The starting design was a nanobody of 125 residues directed at a plasmid stabilization protein from the Parcubacteria group. It had no settled way of sitting on this target, so none of its residues could be assigned a dependable contact. Every structure and every effect on binding described here came from computation, not from measurement.

Target sequence (possibly one domain of the protein): MYTILQTSSARRQYKKLPRDVAENVAKLFTGEFAEDPFSSTLDIVKLKVPISGYRIRAGDYRILYTVEKKQITVYSIKHRKDAYRR

Starting nanobody: QVQLVESGGGSVQAGGSLRLSCAASGSPLSSYDVGWFRQAPGKEREGVAALFRDFGLTYYANSVKGRFTVSLDNAKNTVYLQMNSLKPEDTALYYCAATEKNIVGGAPPELWDYWGQGTQVTVSA

Predicted complex (target, then binder):
């Protein structure tokens, strides 16, 4: 079981989410993602930067995180429109 | 700084129910993530249930889902663990804990800052 922590920035982003989105994100944190953040059943993409960085999709939102040993650190939760690229 | 005192442990037959209480003093529990942990003889301490303050959500270990419910009474500054359909394998020393960290998933004991002394739960077949 992985421990999931949030940066202060991600915590602030989480608190601004619509309630239904926040509930779906929290189900992710308490479910299969916490057991295996690399599971093939999850919509996960390995990022080039940061080196241990990943993205998982939660509806129209993207959750960016890093993995170090048995710890996941969520550093960004953004709507897909804001997640790019500029 | 918060101090935690558990109560409500005891002996019960399999299938029975118990409610554990954890009274807090010094600080409001609403400022913490709060959780219940247990340690059976010969095993490591494990997270049983947690209530995350910023999300309004609960965590439950797979072995207790559907049987245990964690809740917080802010007016009494007390967190509860309602344990139903108890099994002999639920026998353990149960601890209440609180943390100021930003934990949003999992209940690893090493990240929890404040602990009670524990209350024994014994479930006989």

Residues are numbered sequentially along each chain, not by an antibody numbering scheme. All replacements were in the nanobody, and each design was built from and compared with the parent, meaning the best design up to that point.

The first design carried Arg53→Gly in CDR2, where the arginine had no established partner on the target. Taken alone, this replacement was predicted to give looser binding than the parent, and it was dropped. The nanobody still found no reliable placement. Glycine removes a positive charge and frees the backbone, but there were no contacts to show whether either mattered.

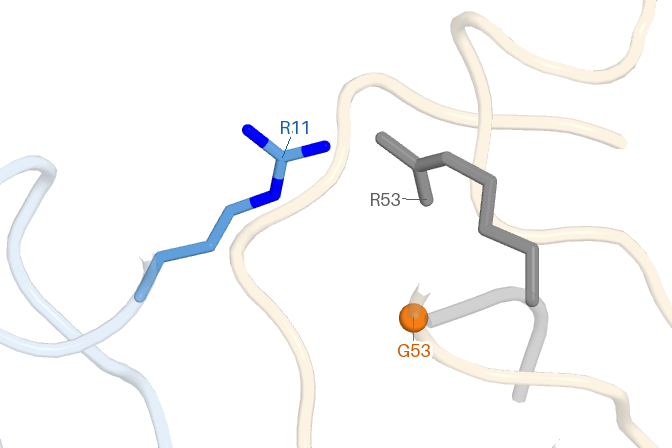
Arg53→Gly near target Arg11, with the old side chain in gray, the new residue in orange and the target in blue. The close-ups each come from a single predicted structure, whose polar contacts are dashed; the text counts only contacts that most of the models share.

Gly106→Ile and Leu111→Ser were made together in CDR3, adding a branched hydrophobic side chain at one position and removing one at another. Neither original residue had a defined contact. The computed consequence for complex formation was a loss, and the parent stayed. The binding mode remained uncertain, and the effect could not be divided between the two replacements.

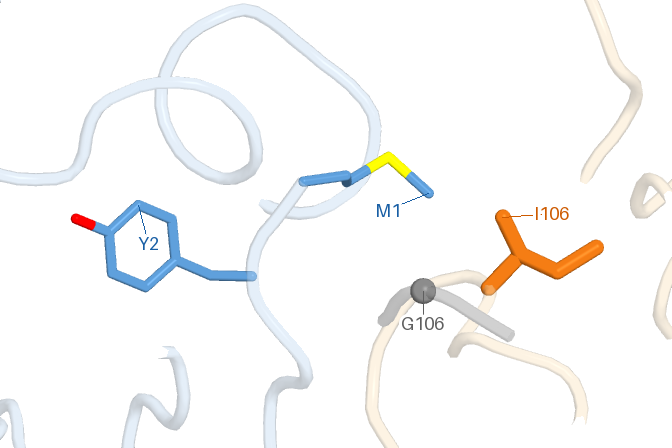
Gly106→Ile, shown with target Met1 and Tyr2.

Asp54→Glu and Phe55→Leu changed neighboring CDR2 residues, neither with a known place on the target. When the pair was modeled, the complex was destabilized, so it was set aside. A longer acid followed by an aliphatic side chain had brought no trustworthy arrangement of the two chains.

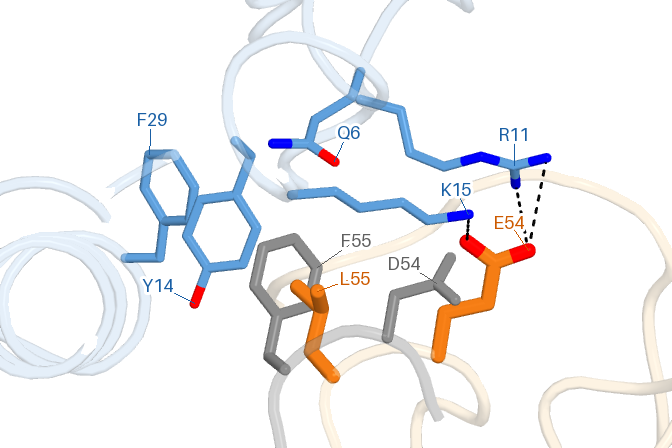
Asp54→Glu and Phe55→Leu, with target Gln6, Arg11, Tyr14, Lys15 and Phe29.

Phe55→Trp enlarged the aromatic ring in CDR2, while Ile103→Thr put a smaller, more polar residue into CDR3. Both positions lacked assignable contacts in the parent. The predicted change in binding was a decrease, and neither replacement was kept. With the nanobody still unplaced, no structural reason could be given.

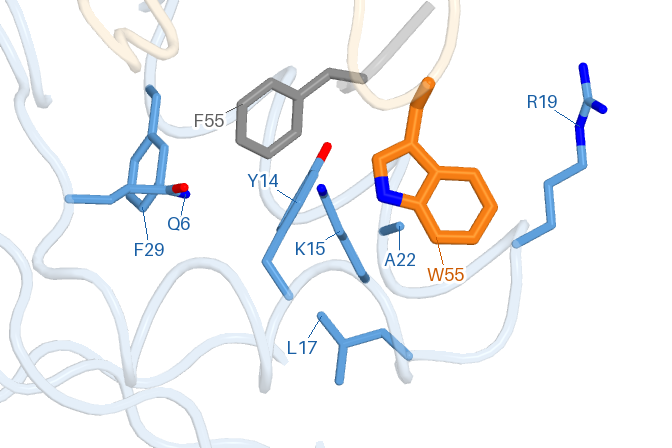
Phe55→Trp among target residues including Tyr14, Lys15, Arg19 and Phe29.

Phe55→Ile in CDR2 was combined with Leu111→Ala in CDR3, again at residues with no dependable partners. The pair was predicted to leave binding about unchanged, and the parent was retained. Both side chains became smaller but stayed nonpolar. A tie between two designs with uncertain placements said little about what either position needed.

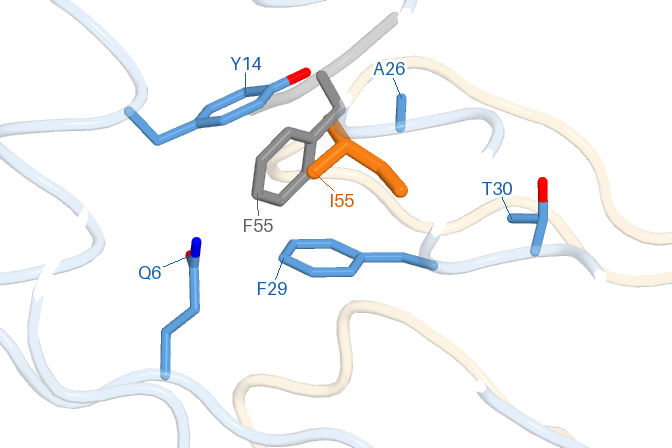
Phe55→Ile, with target Gln6, Tyr14, Ala26, Phe29 and Thr30.

Asn102→Asp and Gly106→Val gave CDR3 a negative charge and a stiffer backbone, at positions whose contacts were still undefined. This design was expected to be a worse binder than the parent and went no further. It too lacked a convincing position on the target. Both designs that replaced Gly106 had lost ground, but each carried a second replacement that could have been responsible.

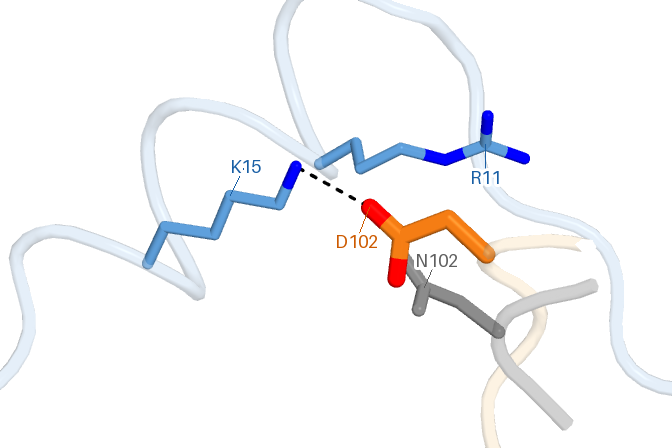
Asn102→Asp near target Arg11 and Lys15, with the old nanobody laid onto the new pose.

Asp54→Glu was next paired with Phe55→Tyr, lengthening the acid and adding a hydroxyl to the ring. The old residues had no firm contacts to compare against. The prediction was that this design might well bind less tightly than the parent, and it was discarded. Its placement stayed unresolved, leaving the loss unexplained.

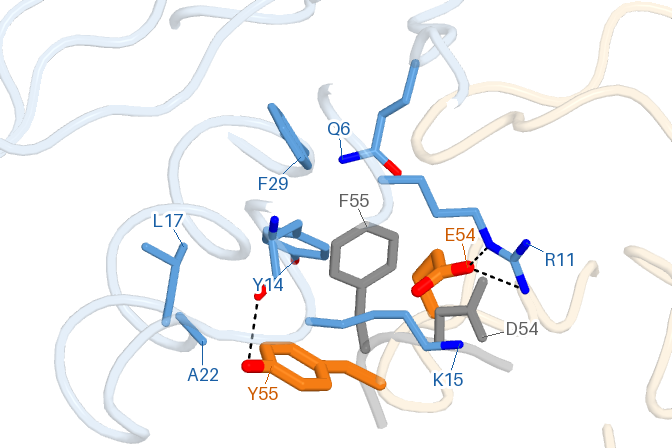
Asp54→Glu and Phe55→Tyr, with target residues including Gln6, Arg11, Tyr14 and Lys15.

Asp33→Asn exchanged an acid in CDR1 for an amide of nearly the same shape. The aspartate had no identifiable partner. The computed consequence for complex formation was a large gain, and this design became the parent.

The nanobody now had a defined position. In CDR2, Asp54 formed a salt bridge with target Arg11, and Phe55 lay against the target surface around Tyr14. In CDR3, the backbone of Gly105 hydrogen-bonded to that of Ile4 in a target strand. Asn33 itself made no lasting contact with the target, so its effect was probably indirect. Removing the charge may have let the binding loops settle into a suitable shape, although the contacts did not establish this.

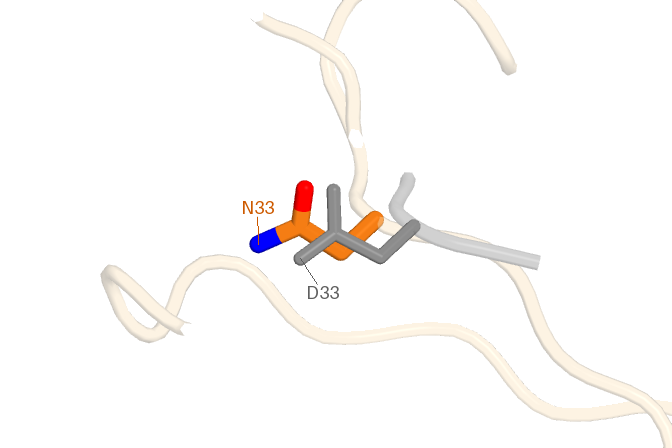
Asp33→Asn, with no target residue close enough to be drawn.

Asp54→Glu and Phe55→Tyr were then tried on the new parent. Besides its salt bridge, Asp54 had rested against target Arg11, Tyr14 and Lys15, while Phe55 had touched target Tyr14, Lys15, Arg19 and Ala22. When the pair was modeled, the complex was destabilized, and the parent stayed.

Glu54 kept the salt bridge but left Tyr14. Tyr55 held on to Tyr14 and Ala22 but lost Lys15 and Arg19, and nanobody Arg53 no longer lay against target Arg11. The two longer side chains may have fitted this surface less closely together, though neither could be blamed individually.

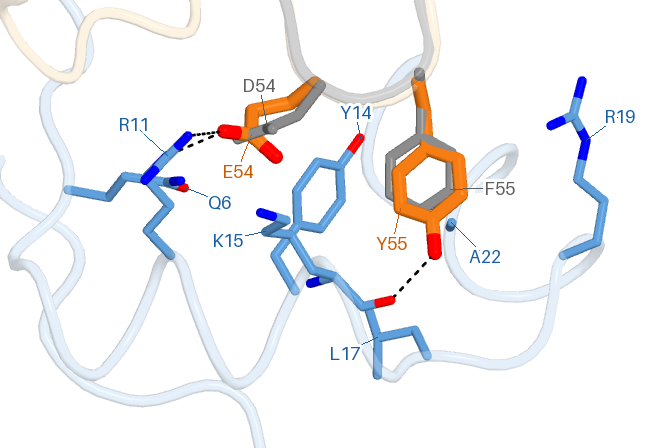
Asp54→Glu and Phe55→Tyr, with target residues including Arg11, Tyr14, Lys15, Arg19 and Ala22.

Phe55→Ala was made together with Gly105→Asn. The phenylalanine had covered the target patch from Tyr14 to Ala22, and the glycine had offered only its backbone hydrogen bond to target Ile4. The predicted change in binding was an increase, and both replacements were carried forward.

Ala55 touched only Tyr14, and nanobody Arg53 lost its packing against target Arg11. Asn105, however, lay against Ile4 and hydrogen-bonded to the backbone of target Phe29. An amide that linked the target's strand to a neighboring helix was a plausible source of the gain, but removal of the ring at position 55 may also have helped.

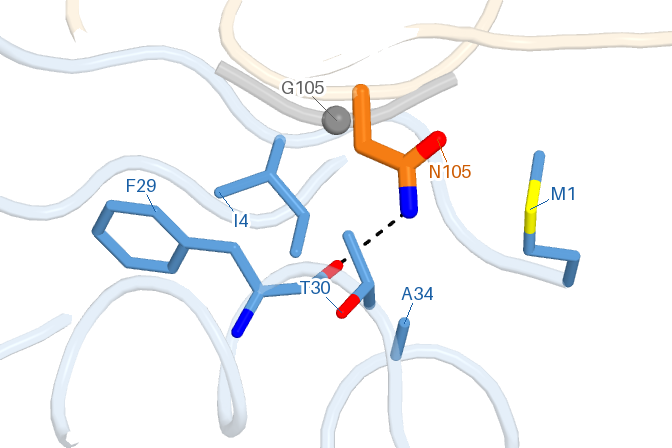
Gly105→Asn, with target Met1, Ile4, Phe29, Thr30 and Ala34.

Ile103→Glu and Asn105→Phe altered the part of CDR3 that ran along the target strand. Ile103 had rested on target Leu5, and Asn105 had engaged target Ile4 and the Phe29 backbone. The pair was predicted to weaken binding greatly and was rejected. The nanobody lost its defined position altogether. A charge facing a leucine is generally unfavorable, and a phenyl ring cannot reproduce an amide's hydrogen bond, so either replacement could have undone the interface.

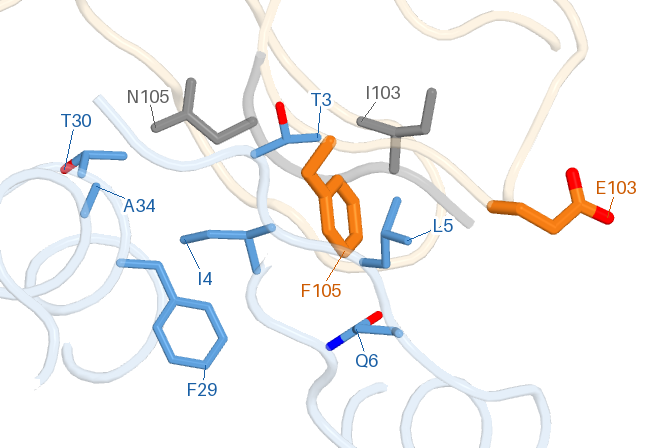
Ile103→Glu and Asn105→Phe, with target residues including Ile4, Leu5, Phe29 and Thr30.

Leu57→Pro changed a CDR2 residue that had leaned on Ala26 and Phe29 in a target helix. This design was expected to be about as good a binder as the parent, which remained in place. Pro57 touched target Thr30 instead, and nanobody Ala55 lost its contact with target Tyr14. That these shifts made so little difference suggested that position 57 was not tied to one exact fit.

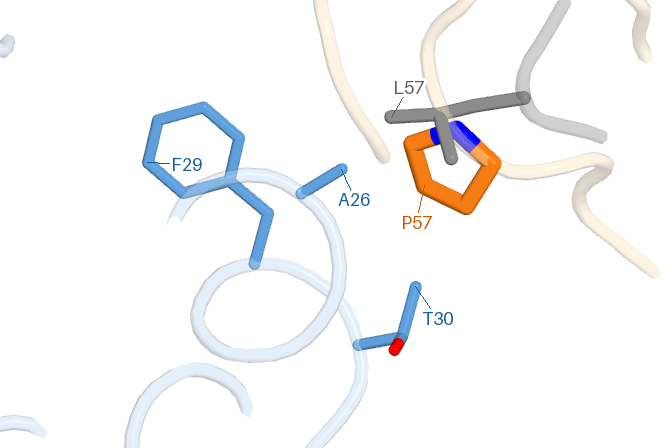
Leu57→Pro beside target Ala26, Phe29 and Thr30.

Asn102→Phe followed in CDR3. The asparagine had paired backbone to backbone with target Gln6, made a further hydrogen bond to the Gln6 backbone, and lain against Gln6 and Arg11. Taken alone, the replacement was predicted to give far looser binding than the parent, and it was dropped.

Phe102 kept the backbone pairing and the packing, and even reached target Thr7 and Ser8, but the additional hydrogen bond was gone. The likely problem was a bulky nonpolar ring in polar surroundings that suited a small amide. Touching more of the target did not compensate.

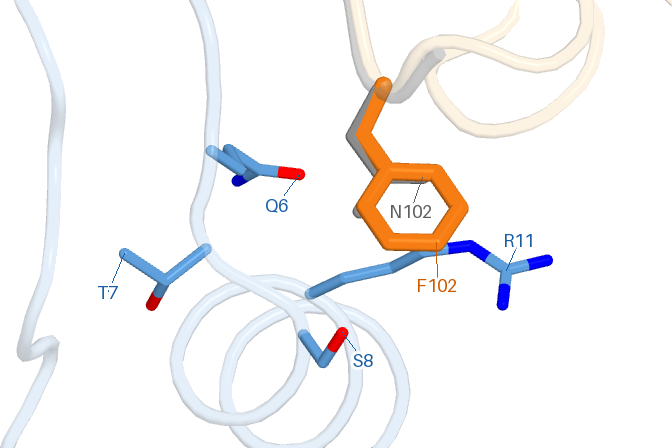
Asn102→Phe, with target Gln6, Thr7, Ser8 and Arg11.

Asn102→Phe was also combined with Ile103→Leu, changing both the amide at target Gln6 and the isoleucine on target Leu5. The computed consequence for complex formation was a loss, and the parent was kept. Phe102 made the same contacts as in the previous design, and Leu103 still met Leu5. The loss was milder than with Phe102 alone, so leucine may have helped accommodate the ring, but the contacts did not show how.

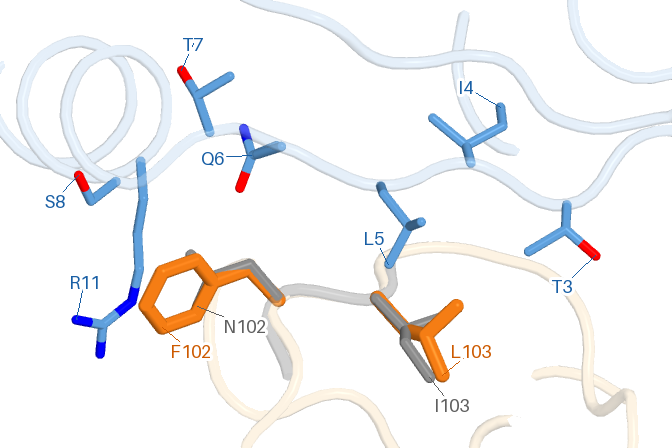
Asn102→Phe and Ile103→Leu along target Thr3 to Ser8, with target Arg11.

Ser31→Thr in CDR1 was paired with Ala55→Tyr in CDR2. The serine had no persistent contact, and the alanine had touched only target Tyr14. When these replacements were modeled, the complex was stabilized, and the design became the parent.

Thr31 also stayed clear of the target. Tyr55 lay against target Gln6, Tyr14, Ala26 and Phe29 and hydrogen-bonded to Gln6. Nanobody Asp54 gained a hydrogen bond to Gln6 as well, while Asn102 gave up its additional bond to the Gln6 backbone. Tyrosine seemed to suit a site with hydrophobic walls and a polar partner, though a contribution from Thr31 could not be excluded. Its earlier appearances had been alongside Glu54 and Gly105, which may explain why those designs fared differently.

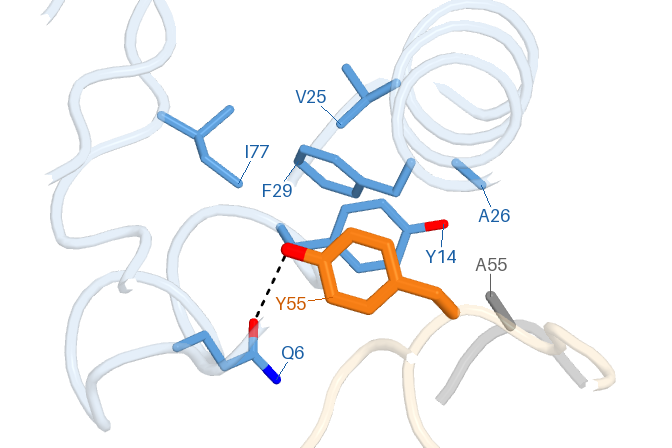
Ala55→Tyr, with target Gln6, Tyr14, Val25, Ala26, Phe29 and Ile77.

Tyr55→Phe removed just the hydroxyl from the residue that bonded to target Gln6 and packed among Tyr14, Ala26 and Phe29. The predicted change in binding was a decrease, so tyrosine was retained. Phe55 touched all the same target residues but made no hydrogen bond. A ring in this site apparently needed the hydroxyl, perhaps because it otherwise covered Gln6 without offering a polar partner.

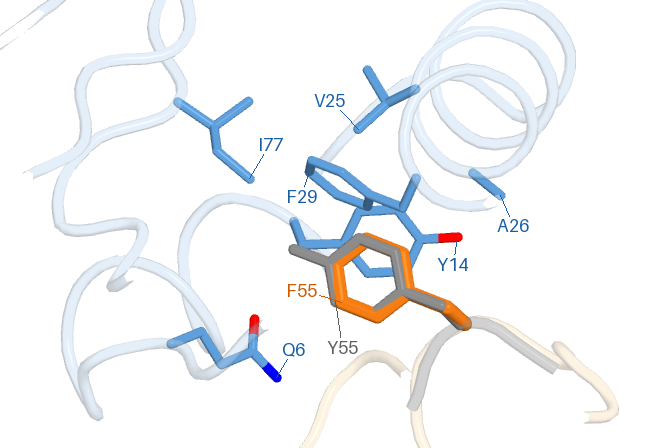
Tyr55→Phe, with target residues including Gln6, Tyr14, Ala26 and Phe29.

Tyr55→Asn put a small amide in place of the whole ring, with its packing and its hydrogen bond to target Gln6. This was predicted to leave binding roughly unchanged, and the parent stayed.

Asn55 touched only target Tyr14, and nanobody Asp54 lost its bond to Gln6. In return, Asn102 recovered its additional hydrogen bond to the Gln6 backbone and its packing against target Arg11. The interface thus seemed to have two comparable arrangements, one using the tyrosine and the other relying more on Asn102. Phenylalanine may have fared worse because it filled the space without completing either.

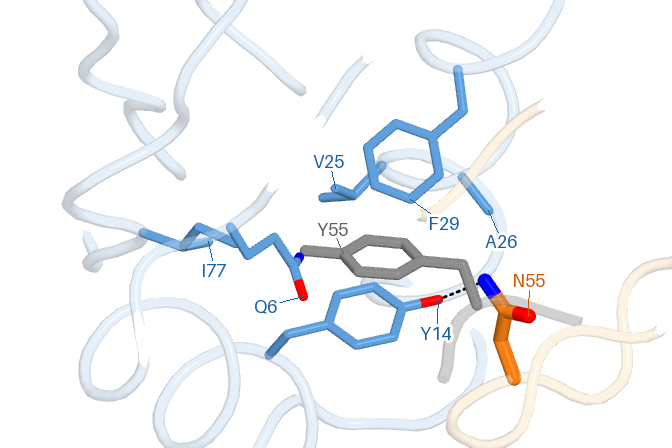
Tyr55→Asn, with target residues including Gln6, Tyr14, Ala26 and Phe29.

Asp54→Ser and Ile103→Val shortened one residue in CDR2 and one in CDR3. Asp54 had hydrogen-bonded to target Gln6 and formed a salt bridge with target Arg11, and Ile103 had rested on target Leu5. This design was expected to be a worse binder than the parent and was set aside. Ser54 kept the bond to Gln6 but lost all contact with Arg11, while Val103 still reached Leu5. The missing charge pair was the most visible explanation, although the smaller valine may have contributed.

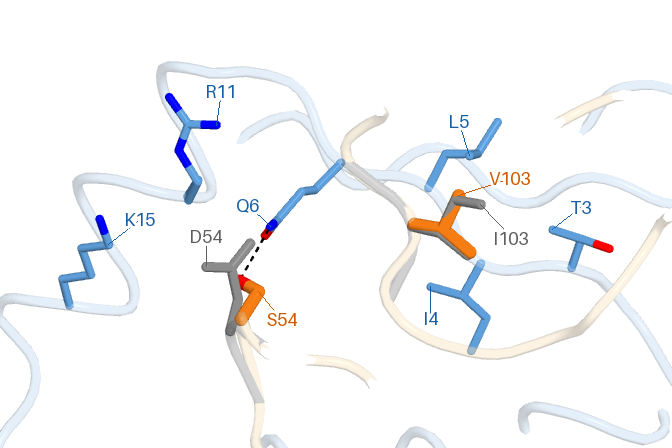
Asp54→Ser and Ile103→Val, with target residues including Leu5, Gln6, Arg11 and Lys15.

Tyr55→Phe was combined with Ile103→Leu, changing the tyrosine bonded to target Gln6 and the isoleucine on target Leu5. The prediction was for much looser binding than the parent, and neither replacement was kept. Phe55 again preserved the packing without the hydrogen bond, and Leu103 stayed on Leu5. The loss exceeded that of Phe55 alone, so leucine appeared harmful here, although it had softened the loss beside Phe102. The contacts did not explain this dependence on context.

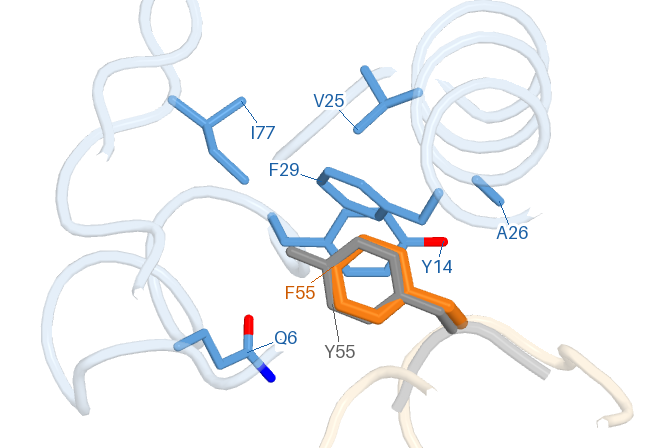
Tyr55→Phe, with target residues including Gln6, Tyr14, Val25, Ala26 and Phe29.

The best design overall carried Ser31→Thr, Asp33→Asn, Phe55→Tyr (by way of alanine) and Gly105→Asn. It was predicted to bind far better than the starting nanobody, with a confidently modeled interface.

Final nanobody: QVQLVESGGGSVQAGGSLRLSCAASGSPLSTYNVGWFRQAPGKEREGVAALFRDYGLTYYANSVKGRFTVSLDNAKNTVYLQMNSLKPEDTALYYCAATEKNIVNGAPPELWDYWGQGTQVTVSA

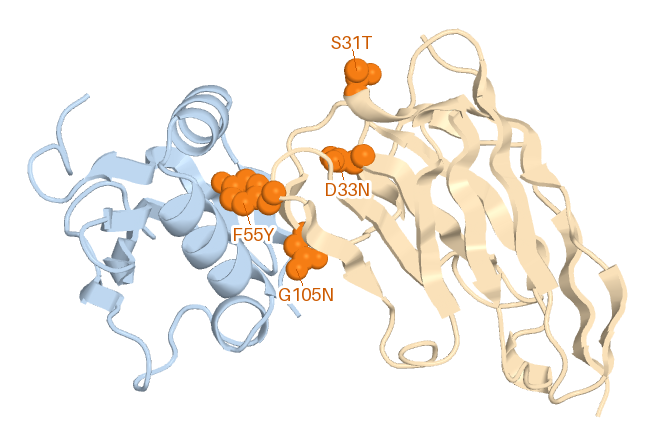
The whole final complex, with the target in pale blue, the nanobody in pale orange and the side chains that differ from the start as orange spheres.

The predictions favored a binder that ran CDR3 along the target's first strand. Nanobody Asn102 paired its backbone with target Gln6, and Val104 and Asn105 paired theirs with target Ile4. A small amide was preferred to an aromatic ring at position 102. Position 103 was best served by a hydrophobic side chain facing target Leu5, with isoleucine the safest of those tried. Asn105 added a hydrogen bond to the target's Phe29 backbone and touched Met1. Val104 packed against target Ile4, Gln6 and Phe29, and Pro108 against Thr3, though neither was varied.

In CDR2, the predictions favored aspartate at position 54, facing target Arg11 and Gln6. Position 55 suited tyrosine, hydrogen-bonded to Gln6 and packed among target Tyr14, Ala26 and Phe29, with asparagine about as good. Leu57, on target Ala26 and Thr30, had tolerated proline, and the unvaried Tyr59 touched target Met1. Nanobody Arg53 remained close to the like charge of target Arg11, but its only replacement, glycine in the starting design, had not helped. Away from the contacts, neutral asparagine at position 33 was strongly favored over aspartate.

The predictions argued against phenylalanine at position 102, a ring without its hydroxyl at position 55 in the final arrangement, and glutamate at 103 combined with phenylalanine at 105. Every design that replaced Asp54 also fared worse, though always alongside another replacement. Added nonpolar contact was not expected to make up for a lost hydrogen bond along the target's strand.